Student: The target is a bacterial DUF1801 domain-containing protein, with this sequence: MGGSVLSAKRKTDSDADAFLHALKHERKEEIEAVRAIIRAADQKLVERIKWNAPSYGYDDDRITFRLHPKNVVHLVFHRGAKKRTDSFTFEDETGLLDWLAGDRAVVKFDDMQDVRGKKTKLAKLVARWMKATN

The starting binder is: SKKEEKLKELIELVRKKRKENQGDVEEKLVLEFIKSLKKLLDEAKEKGLSEEEFFEKLGVVGIRHGVFAIPEEIIDIMLSILQ

Modelled complex:
Amino acid sequence: MGGSVLSAKRKTDSDADAFLHALKHERKEEIEAVRAIIRAADQKLVERIKWNAPSYGYDDDRITFRLHPKNVVHLVFHRGAKKRTDSFTFEDETGLLDWLAGDRAVVKFDDMQDVRGKKTKLAKLVARWMKATN
Amino acid sequence: SKKEEKLKELIELVRKKRKENQGDVEEKLVLEFIKSLKKLLDEAKEKGLSEEEFFEKLGVVGIRHGVFAIPEEIIDIMLSILQ
């Protein structure tokens, strides 16, 4: 009766839902708000747990939460683990990225007010990053 | 010694986590990451880094080495070495 419908049509709760439910973190509301912005900005993103954090990409990941220490909510924008031989440039019109290397950068969120204030820019950045890195 | 045992545990855990999350990574890149972690541990102890300073530097080391979010298990071992 209900079992076949659940298995056929429902995605099981994502590993991220279970992970975040169990997570002991001071800023879980901020994490969920940022997660919602990412998922709304690109509905093709696959969400998975990598490195004990939610991570987003198509075939492989491009945007990964960094959540330690337990009051930190950062996003790492990157090009995955594969070695690349191409030239890469990206113009960040949003100004959100703090670059640590030519192809990896961080966005930081201080509190919920900061998340809300960056919502539109973050959504744009997610879409632009996925287009530029895939 | 207990410190040497924890360093071995750290190395083994780093190898395991990189394999699980990144698959085939060149061994020299894994060793370079381990070397950077050891250097950070030495700096943290020598200079008495605050936890905030340590976590900031650890995040930078991780991201530069392609470890975009260092697992808590690795962090816990590193903190236990510093105690």
């Amino acid at each position: 009766m209900g079992g076949s419908v659940l298995s056929a049509k429902r995605k099981t709760d994502s590993d991220a839902d279970a992970f975040l439910h169990a997570l002991k973190h001071e800023r879980k509301e901020e994490i969920e708000a940022v997660r919602a912005i990412i998922r709304a900005a690109d509905q093709k993103l696959v969400e998975r747990i990598k490195w004990n954090a939610p991570s987003y990409g198509y075939d492989d990941d491009r945007i990964t939460f960094r959540l330690h220490p337990k009051n930190v909510v950062h996003l790492v924008f990157h090009r995955g683990a594969k070695k690349r031989t191409d030239s890469f440039t990206f113009e960040d019109e949003t100004g959100l990225l703090d670059w640590l290397a030519g192809d990896r950068a961080v966005v930081k969120f201080d509190d919920m007010q900061d998340v809300r204030g960056k919502k539109t820019k973050l959504a744009k950045l997610v879409a632009r990053w996925m287009k530029a890195t895939n | 010694s207990k410190k040497e045992e924890k360093l071995k545990e750290l190395i083994e855990l780093v190898r395991k986590k990189r394999k699980e999350n990144q698959g085939d990574v060149e061994e020299k890149l894994v060793l370079e990451f381990i070397k950077s972690l050891k250097k950070l541990l030495d700096e943290a102890k020598e200079k008495g880094l605050s936890e905030e300073e340590f976590f900031e530097k650890l995040g930078v080391v991780g991201i530069r080495h392609g470890v975009f979010a260092i697992p808590e298990e690795i962090i816990d071992i590193m903190l236990s070495i510093l105690q």

Tutor: Every structure and binding outcome here comes from computation, not measurement.

Student: What does Asn21→Met + Ile75→Val do to the binder?

Tutor: Predicted binding is reduced. Asn21, in the first helix, hydrogen-bonds to the target's Lys50 and the backbone of its Trp51. Methionine still touches Trp51 but makes neither bond. In the fourth helix, the shorter Val75 loses isoleucine's contact with target His68. Either loss could matter, and the starting design remains the parent sequence.

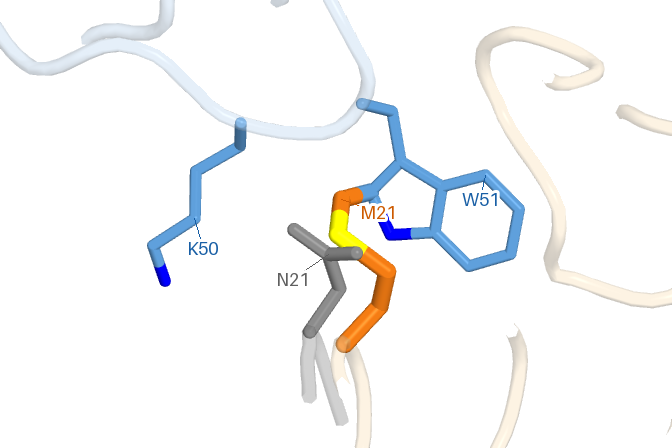
Asn21→Met beside target Lys50 and Trp51, with the old side chain gray, the new one orange and target residues blue. Here and below, any dashes link polar atoms that lie close in one sampled model; only those that persist from model to model count as bonds in the text.

Student: What about Gly59→Ala?

Tutor: This improves predicted binding. Gly59, in the third helix, only grazes Arg66 on a target strand, whereas alanine's methyl group rests against it. Alanine also favors a helix more than glycine does, so both packing and helix stability may contribute. The parent sequence now carries Ala59.

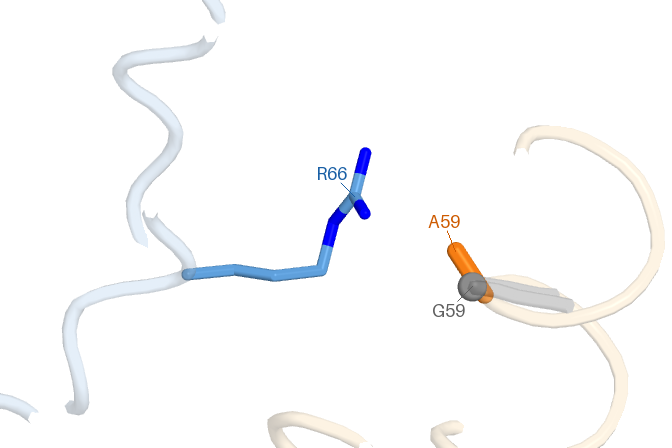
Gly59→Ala beside target Arg66.

Student: And Arg18→Tyr + Gly66→Gln + Phe68→Tyr?

Tutor: Predicted binding is improved. In the first helix, Tyr18 lies against target Trp51, which arginine hardly touches in the parent sequence. In the loop after the third helix, Gln66 reaches target Ala81, where glycine offers almost no contact of any kind. Tyr68 keeps phenylalanine's place against target Thr64, Val76, His78, Gly80 and Arg104, and adds a hydrogen bond to the Gly80 backbone, as its hydroxyl allows.

Elsewhere, binder Lys17 gains contact with Trp51 and Pro71 with target Asn52, while binder Val60 and Ala69 lose contacts. No single edit can take the credit, and all three are carried forward.

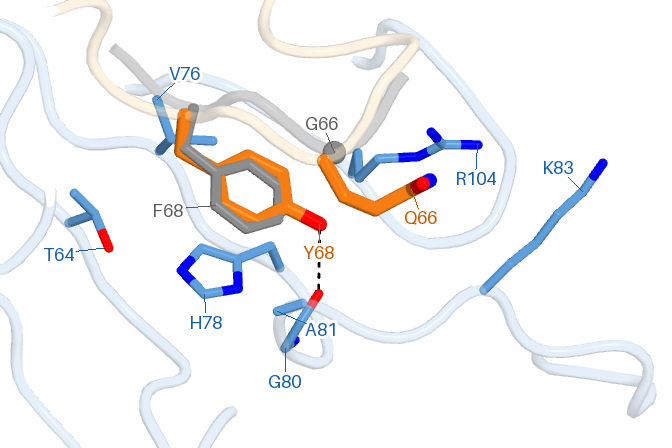
Phe68→Tyr and Gly66→Gln with target Thr64, Val76, His78, Gly80, Ala81 and Arg104.

Student: How does Phe55→Ile + Glu72→Met + Ile75→Val fare?

Tutor: The mutant has reduced predicted binding and is set aside. Ile55, in the third helix, still meets target His68 and Pro69, and Val75 this time stays against His68. So does Met72, in the fourth helix, but it cannot make glutamate's salt bridge with target Lys70. That is a plausible cost, even though binder Glu56 picks up a salt bridge with target Arg66.

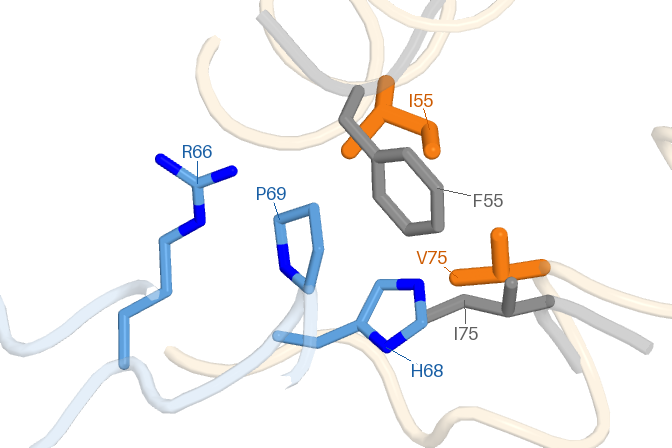
Phe55→Ile and Ile75→Val near target Arg66, His68 and Pro69.

Student: What happens with Ala59→Tyr + His65→Trp + Glu72→Gly?

Tutor: Predicted binding is reduced, so the parent sequence stays. Tyr59 touches target Arg66 just as alanine does, with no new partner for its bulk. Binder position 65, in the third helix, has no lasting target contact with either side chain. Gly72 gives up the Lys70 salt bridge and most of the contact with target His68, and may also loosen its helix.

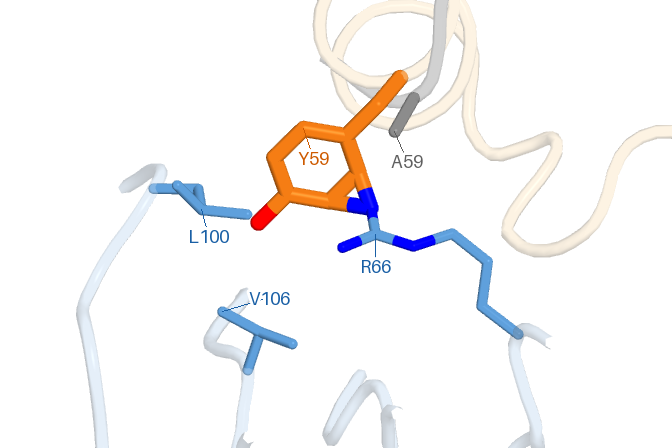
Ala59→Tyr with target Arg66, Leu100 and Val106.

Student: And Glu72→Asp alone?

Tutor: It reduces predicted binding and is not kept. Aspartate retains the Lys70 salt bridge and the packing on target His68, even adding a hydrogen bond to that histidine, while binder Tyr68 loses its packing on Gly80. The local contacts don't explain the drop. Perhaps the shorter side chain shifts the binder or suits the helix less well. Charge alone appears insufficient here.

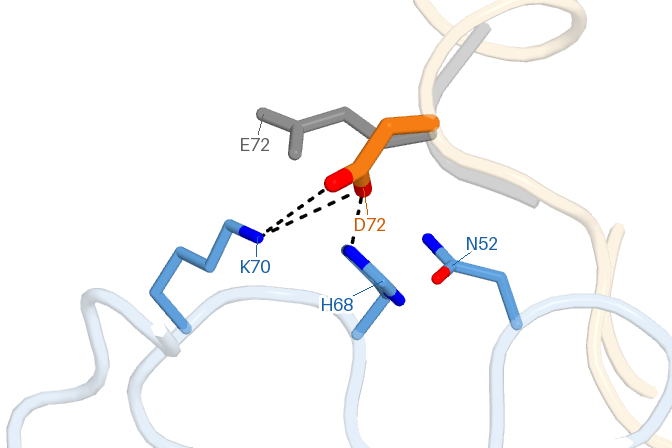
Glu72→Asp among target Asn52, His68 and Lys70.

Student: What comes of Lys17→Glu + Tyr68→Leu?

Tutor: Predicted binding is greatly reduced, and both edits are dropped. In the parent sequence, Lys17 leans on target Trp51 from the first helix, and Tyr68 covers the patch around target Val76 and His78. The mutant has no reliably modelled position on the target, so its contacts can't be read. Losing the ring and hydroxyl is a reasonable suspect, but the charge reversal at 17 could contribute.

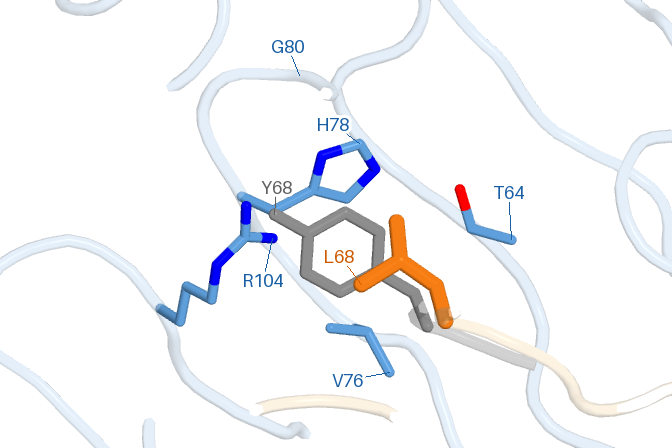
Tyr68→Leu with target Thr64, Val76, His78, Gly80 and Arg104.

Student: What about Ile63→Ala + Glu72→Ala + Glu73→Gln?

Tutor: Here predicted binding is reduced, and the parent sequence stands. Ile63, in the third helix, sits against Val76, Leu100 and Arg104 on the target's strands. Alanine keeps the backbone hydrogen bond to Arg104 but no longer reaches Val76, probably leaving a hydrophobic gap. Ala72 forfeits the Lys70 salt bridge, while neighboring position 73 only brushes target Asn52 either way. Binder Asn21, Gln22 and Tyr68 also lose some packing.

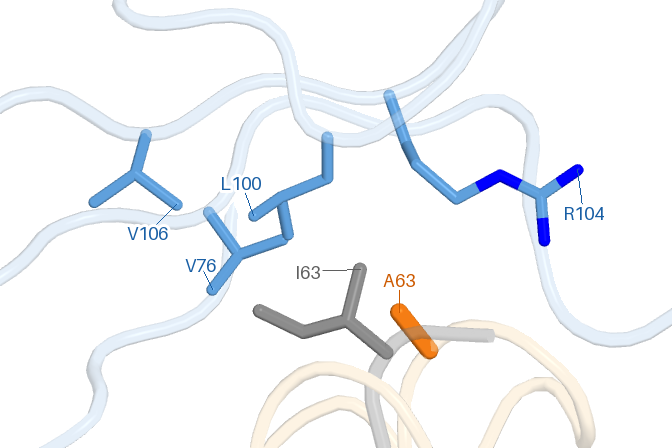
Ile63→Ala with target Val76, Leu100, Arg104 and Val106.

Student: And Val67→Leu?

Tutor: Predicted binding is essentially unchanged. Both side chains pack against target Trp51 from the binder's loop, while binder Gln22 trades contact with Ala81 for a hydrogen bond to Trp51. A slightly larger aliphatic group seems to be tolerated, but the parent sequence keeps valine.

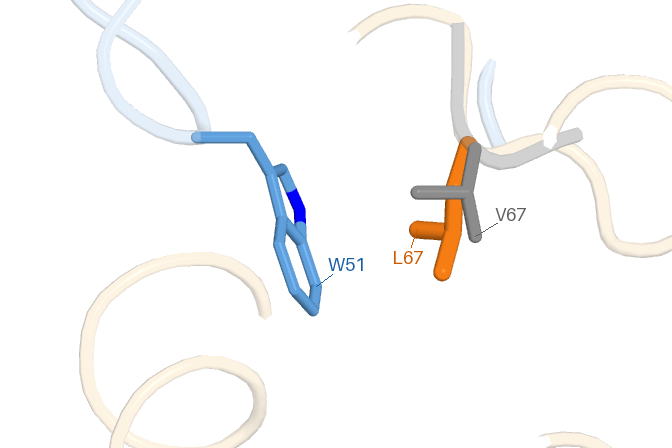
Val67→Leu beside target Trp51.

Student: What does Tyr68→Asp do?

Tutor: Predicted binding is sharply reduced, and tyrosine stays. Aspartate still touches target Thr64, Val76 and His78 and forms a salt bridge with Arg104, which binder Gln66 now contacts too. But the packing and hydrogen bond at Gly80 disappear. This single edit suggests that a salt bridge cannot replace the broad ring, and putting a charge beside Val76 may carry its own cost.

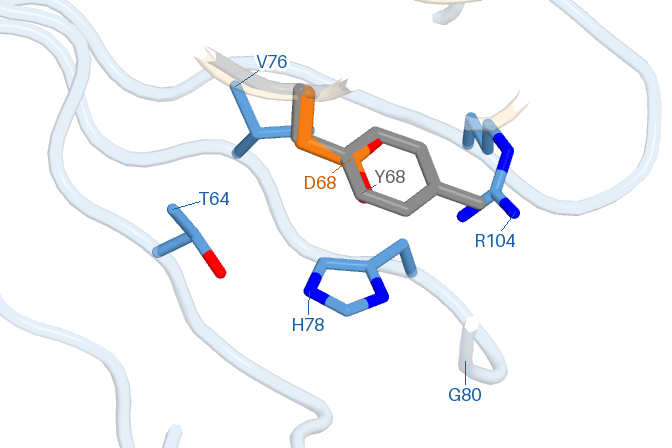
Tyr68→Asp with target Thr64, Val76, His78, Gly80 and Arg104.

Student: How about Gln22→Glu + Phe55→His?

Tutor: The pair improves predicted binding. Gln22, in the first helix, touches target Trp51 and Ala81. Glutamate leaves Ala81 but stays against Trp51, hydrogen-bonds to it and forms a salt bridge with target Lys50. His55 keeps phenylalanine's contact with target Pro69 while losing that with His68. The new polar contacts at 22 are the likelier explanation, though neither edit is tested alone. Both join the parent sequence.

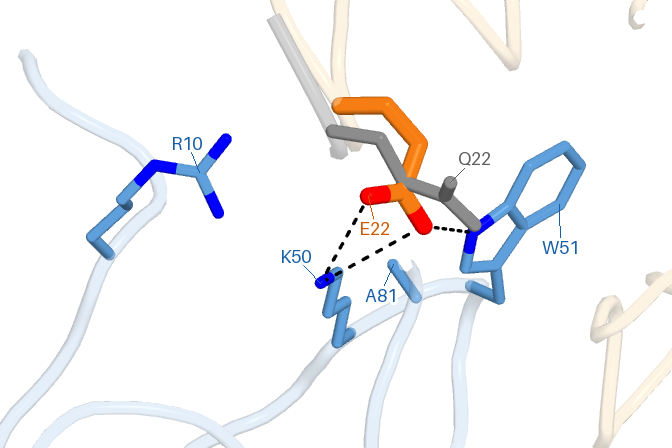
Gln22→Glu with target Arg10, Lys50, Trp51 and Ala81.

Student: And Ala59→Trp + Pro71→Arg?

Tutor: Predicted binding is reduced by a wide margin, so neither is kept. Trp59 extends beyond target Arg66 to Leu100 and Val106. Arg71, in the loop before the fourth helix, retains proline's contacts with target Trp51 and Asn52 and adds a hydrogen bond to the Trp51 backbone. Binder Glu56 gains a salt bridge with Arg66, although Glu22 stops packing on Trp51. These mostly added contacts don't account for the outcome. Tryptophan may crowd the interface, or the loop may need proline's rigidity.

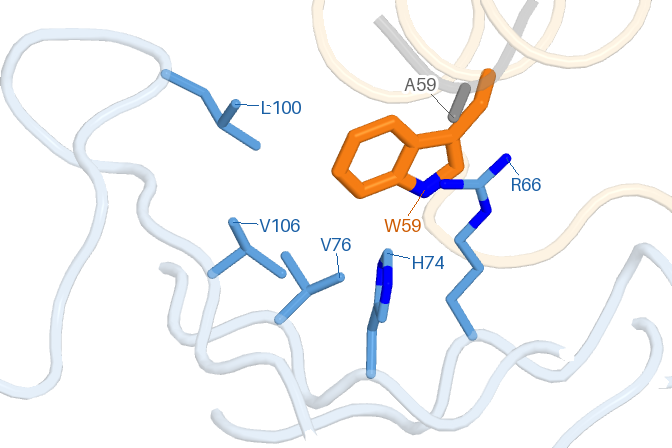
Ala59→Trp with target Arg66, His74, Val76, Leu100 and Val106.

Student: What is the effect of Glu32→Arg + Gln66→Glu?

Tutor: Predicted binding stays about the same, and the parent sequence is retained. Glu32, in the second helix, merely skims target Lys83, and arginine finds no stable partner. Glu66 keeps the Ala81 contact and forms a salt bridge with target Arg104, but binder Tyr68 loses its packing on that arginine. The gain and loss may offset each other.

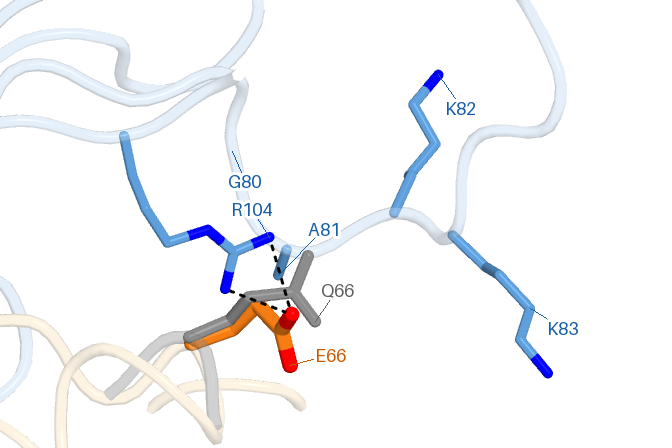
Gln66→Glu near target Gly80, Ala81, Lys82, Lys83 and Arg104.

Student: And Lys17→Met + Tyr18→Lys + Glu22→Trp?

Tutor: This mutant's predicted binding is strongly reduced, and it is discarded. Met17 still touches target Trp51, but Lys18 loses tyrosine's contact with it. Trp22 lies against Trp51 and Ala81 without glutamate's hydrogen bond or Lys50 salt bridge. Binder Gln66 gains hydrogen bonds to the backbone of target Gly80 and Ala81, which apparently cannot make up for the disruption around Trp51.

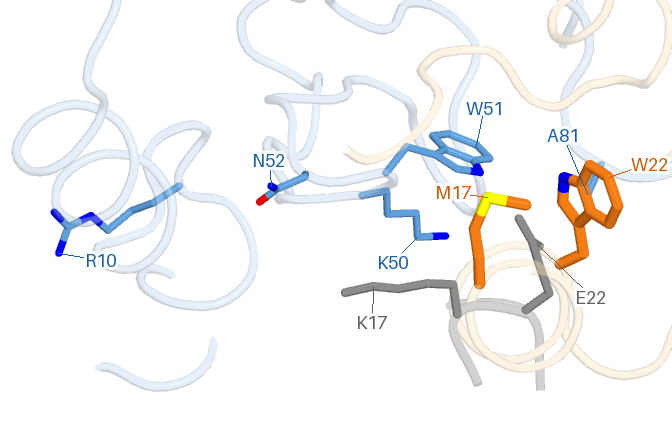
Glu22→Trp and Lys17→Met near target Lys50, Trp51, Asn52 and Ala81.

Student: What about Val67→Trp?

Tutor: Predicted binding is heavily reduced, so valine stays. The new ring touches target Trp51, but binder Tyr18 loses its packing there, and Asn21 and Glu22 lose their hydrogen bonds to it. New hydrogen bonds from binder His55 to target Arg66, and from binder Gln66 to Gly80 and Ala81, don't compensate. Since leucine is tolerated, the likely problem is bulk that pushes the first helix away from Trp51.

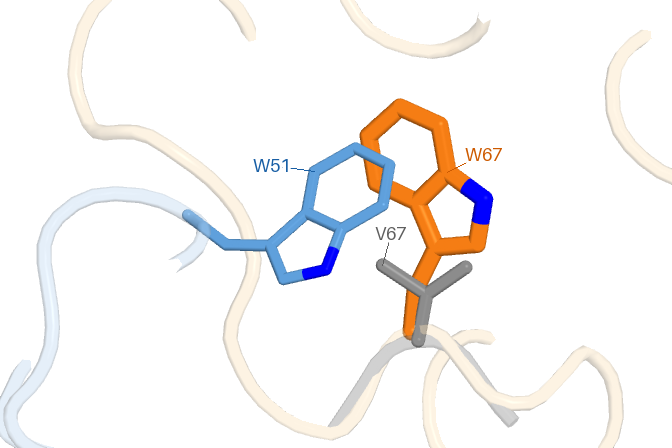
Val67→Trp beside target Trp51.

Student: And Lys17→Tyr + Leu29→Val + His55→Met?

Tutor: Predicted binding is roughly unchanged, and these edits are not adopted. Tyr17 keeps the contact with target Trp51 and adds a hydrogen bond to Asn52. Position 29, in the second helix, stays clear of the target as either residue. Met55 touches target His68 as well as Pro69. The extra contacts bring no net gain, suggesting some latitude at 17 and 55.

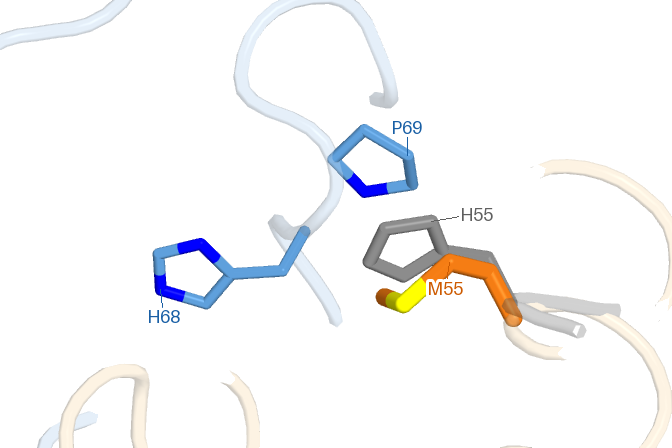
His55→Met beside target His68 and Pro69.

Student: Which design is best overall?

Tutor: The one carrying Arg18→Tyr + Gln22→Glu + Phe55→His + Gly59→Ala + Gly66→Gln + Phe68→Tyr. Its predicted binding is greatly improved over the start, and its interface is modelled with confidence. Its sequence is: SKKEEKLKELIELVRKKYKENEGDVEEKLVLEFIKSLKKLLDEAKEKGLSEEEFHEKLAVVGIRHQVYAIPEEIIDIMLSILQ

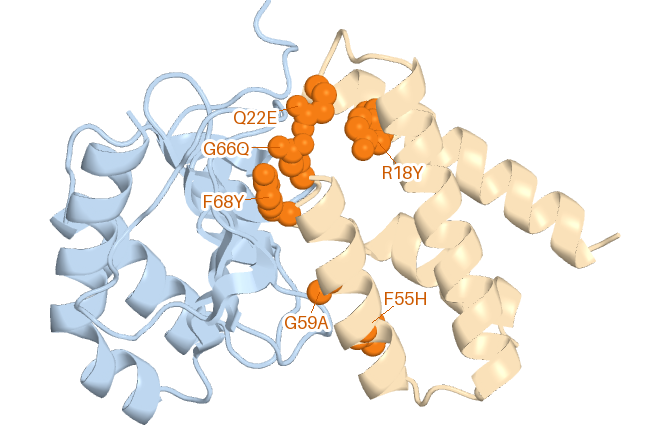
The whole final complex, with the target pale blue, the binder pale orange and side chains that differ from the start as orange spheres.

Student: So what does this target want from a binder?

Tutor: The predictions favor a close fit at two main sites. Target Trp51 is surrounded by binder Lys17, Tyr18, Asn21, Glu22, Val67 and Pro71. The favored combination has an aromatic ring at 18, a hydrogen-bonding side chain at 21, an acid at 22 to meet target Lys50, and a modest aliphatic group at 67. On the target's strands around Val76 and Arg104, the predictions favor tyrosine at binder position 68, reaching the Gly80 backbone, with hydrophobic Ile63 nearby.

In support, they favor alanine at 59 against target Arg66, and Glu72 and Ile75 beside target His68, with the glutamate pairing with Lys70. Binder positions 17, 55 and 66 appear more adaptable.

They argue against aspartate at 68 or 72 and tryptophan at 67. Less certainly, because the edits come in combinations, they also disfavor large rings at 22 or 59, leucine at 68, shrinking Ile63 or Ile75, and replacing Asn21 or Pro71. An added contact is no assurance of better predicted binding, especially when it disturbs the fit around Trp51 or the binder's Tyr68.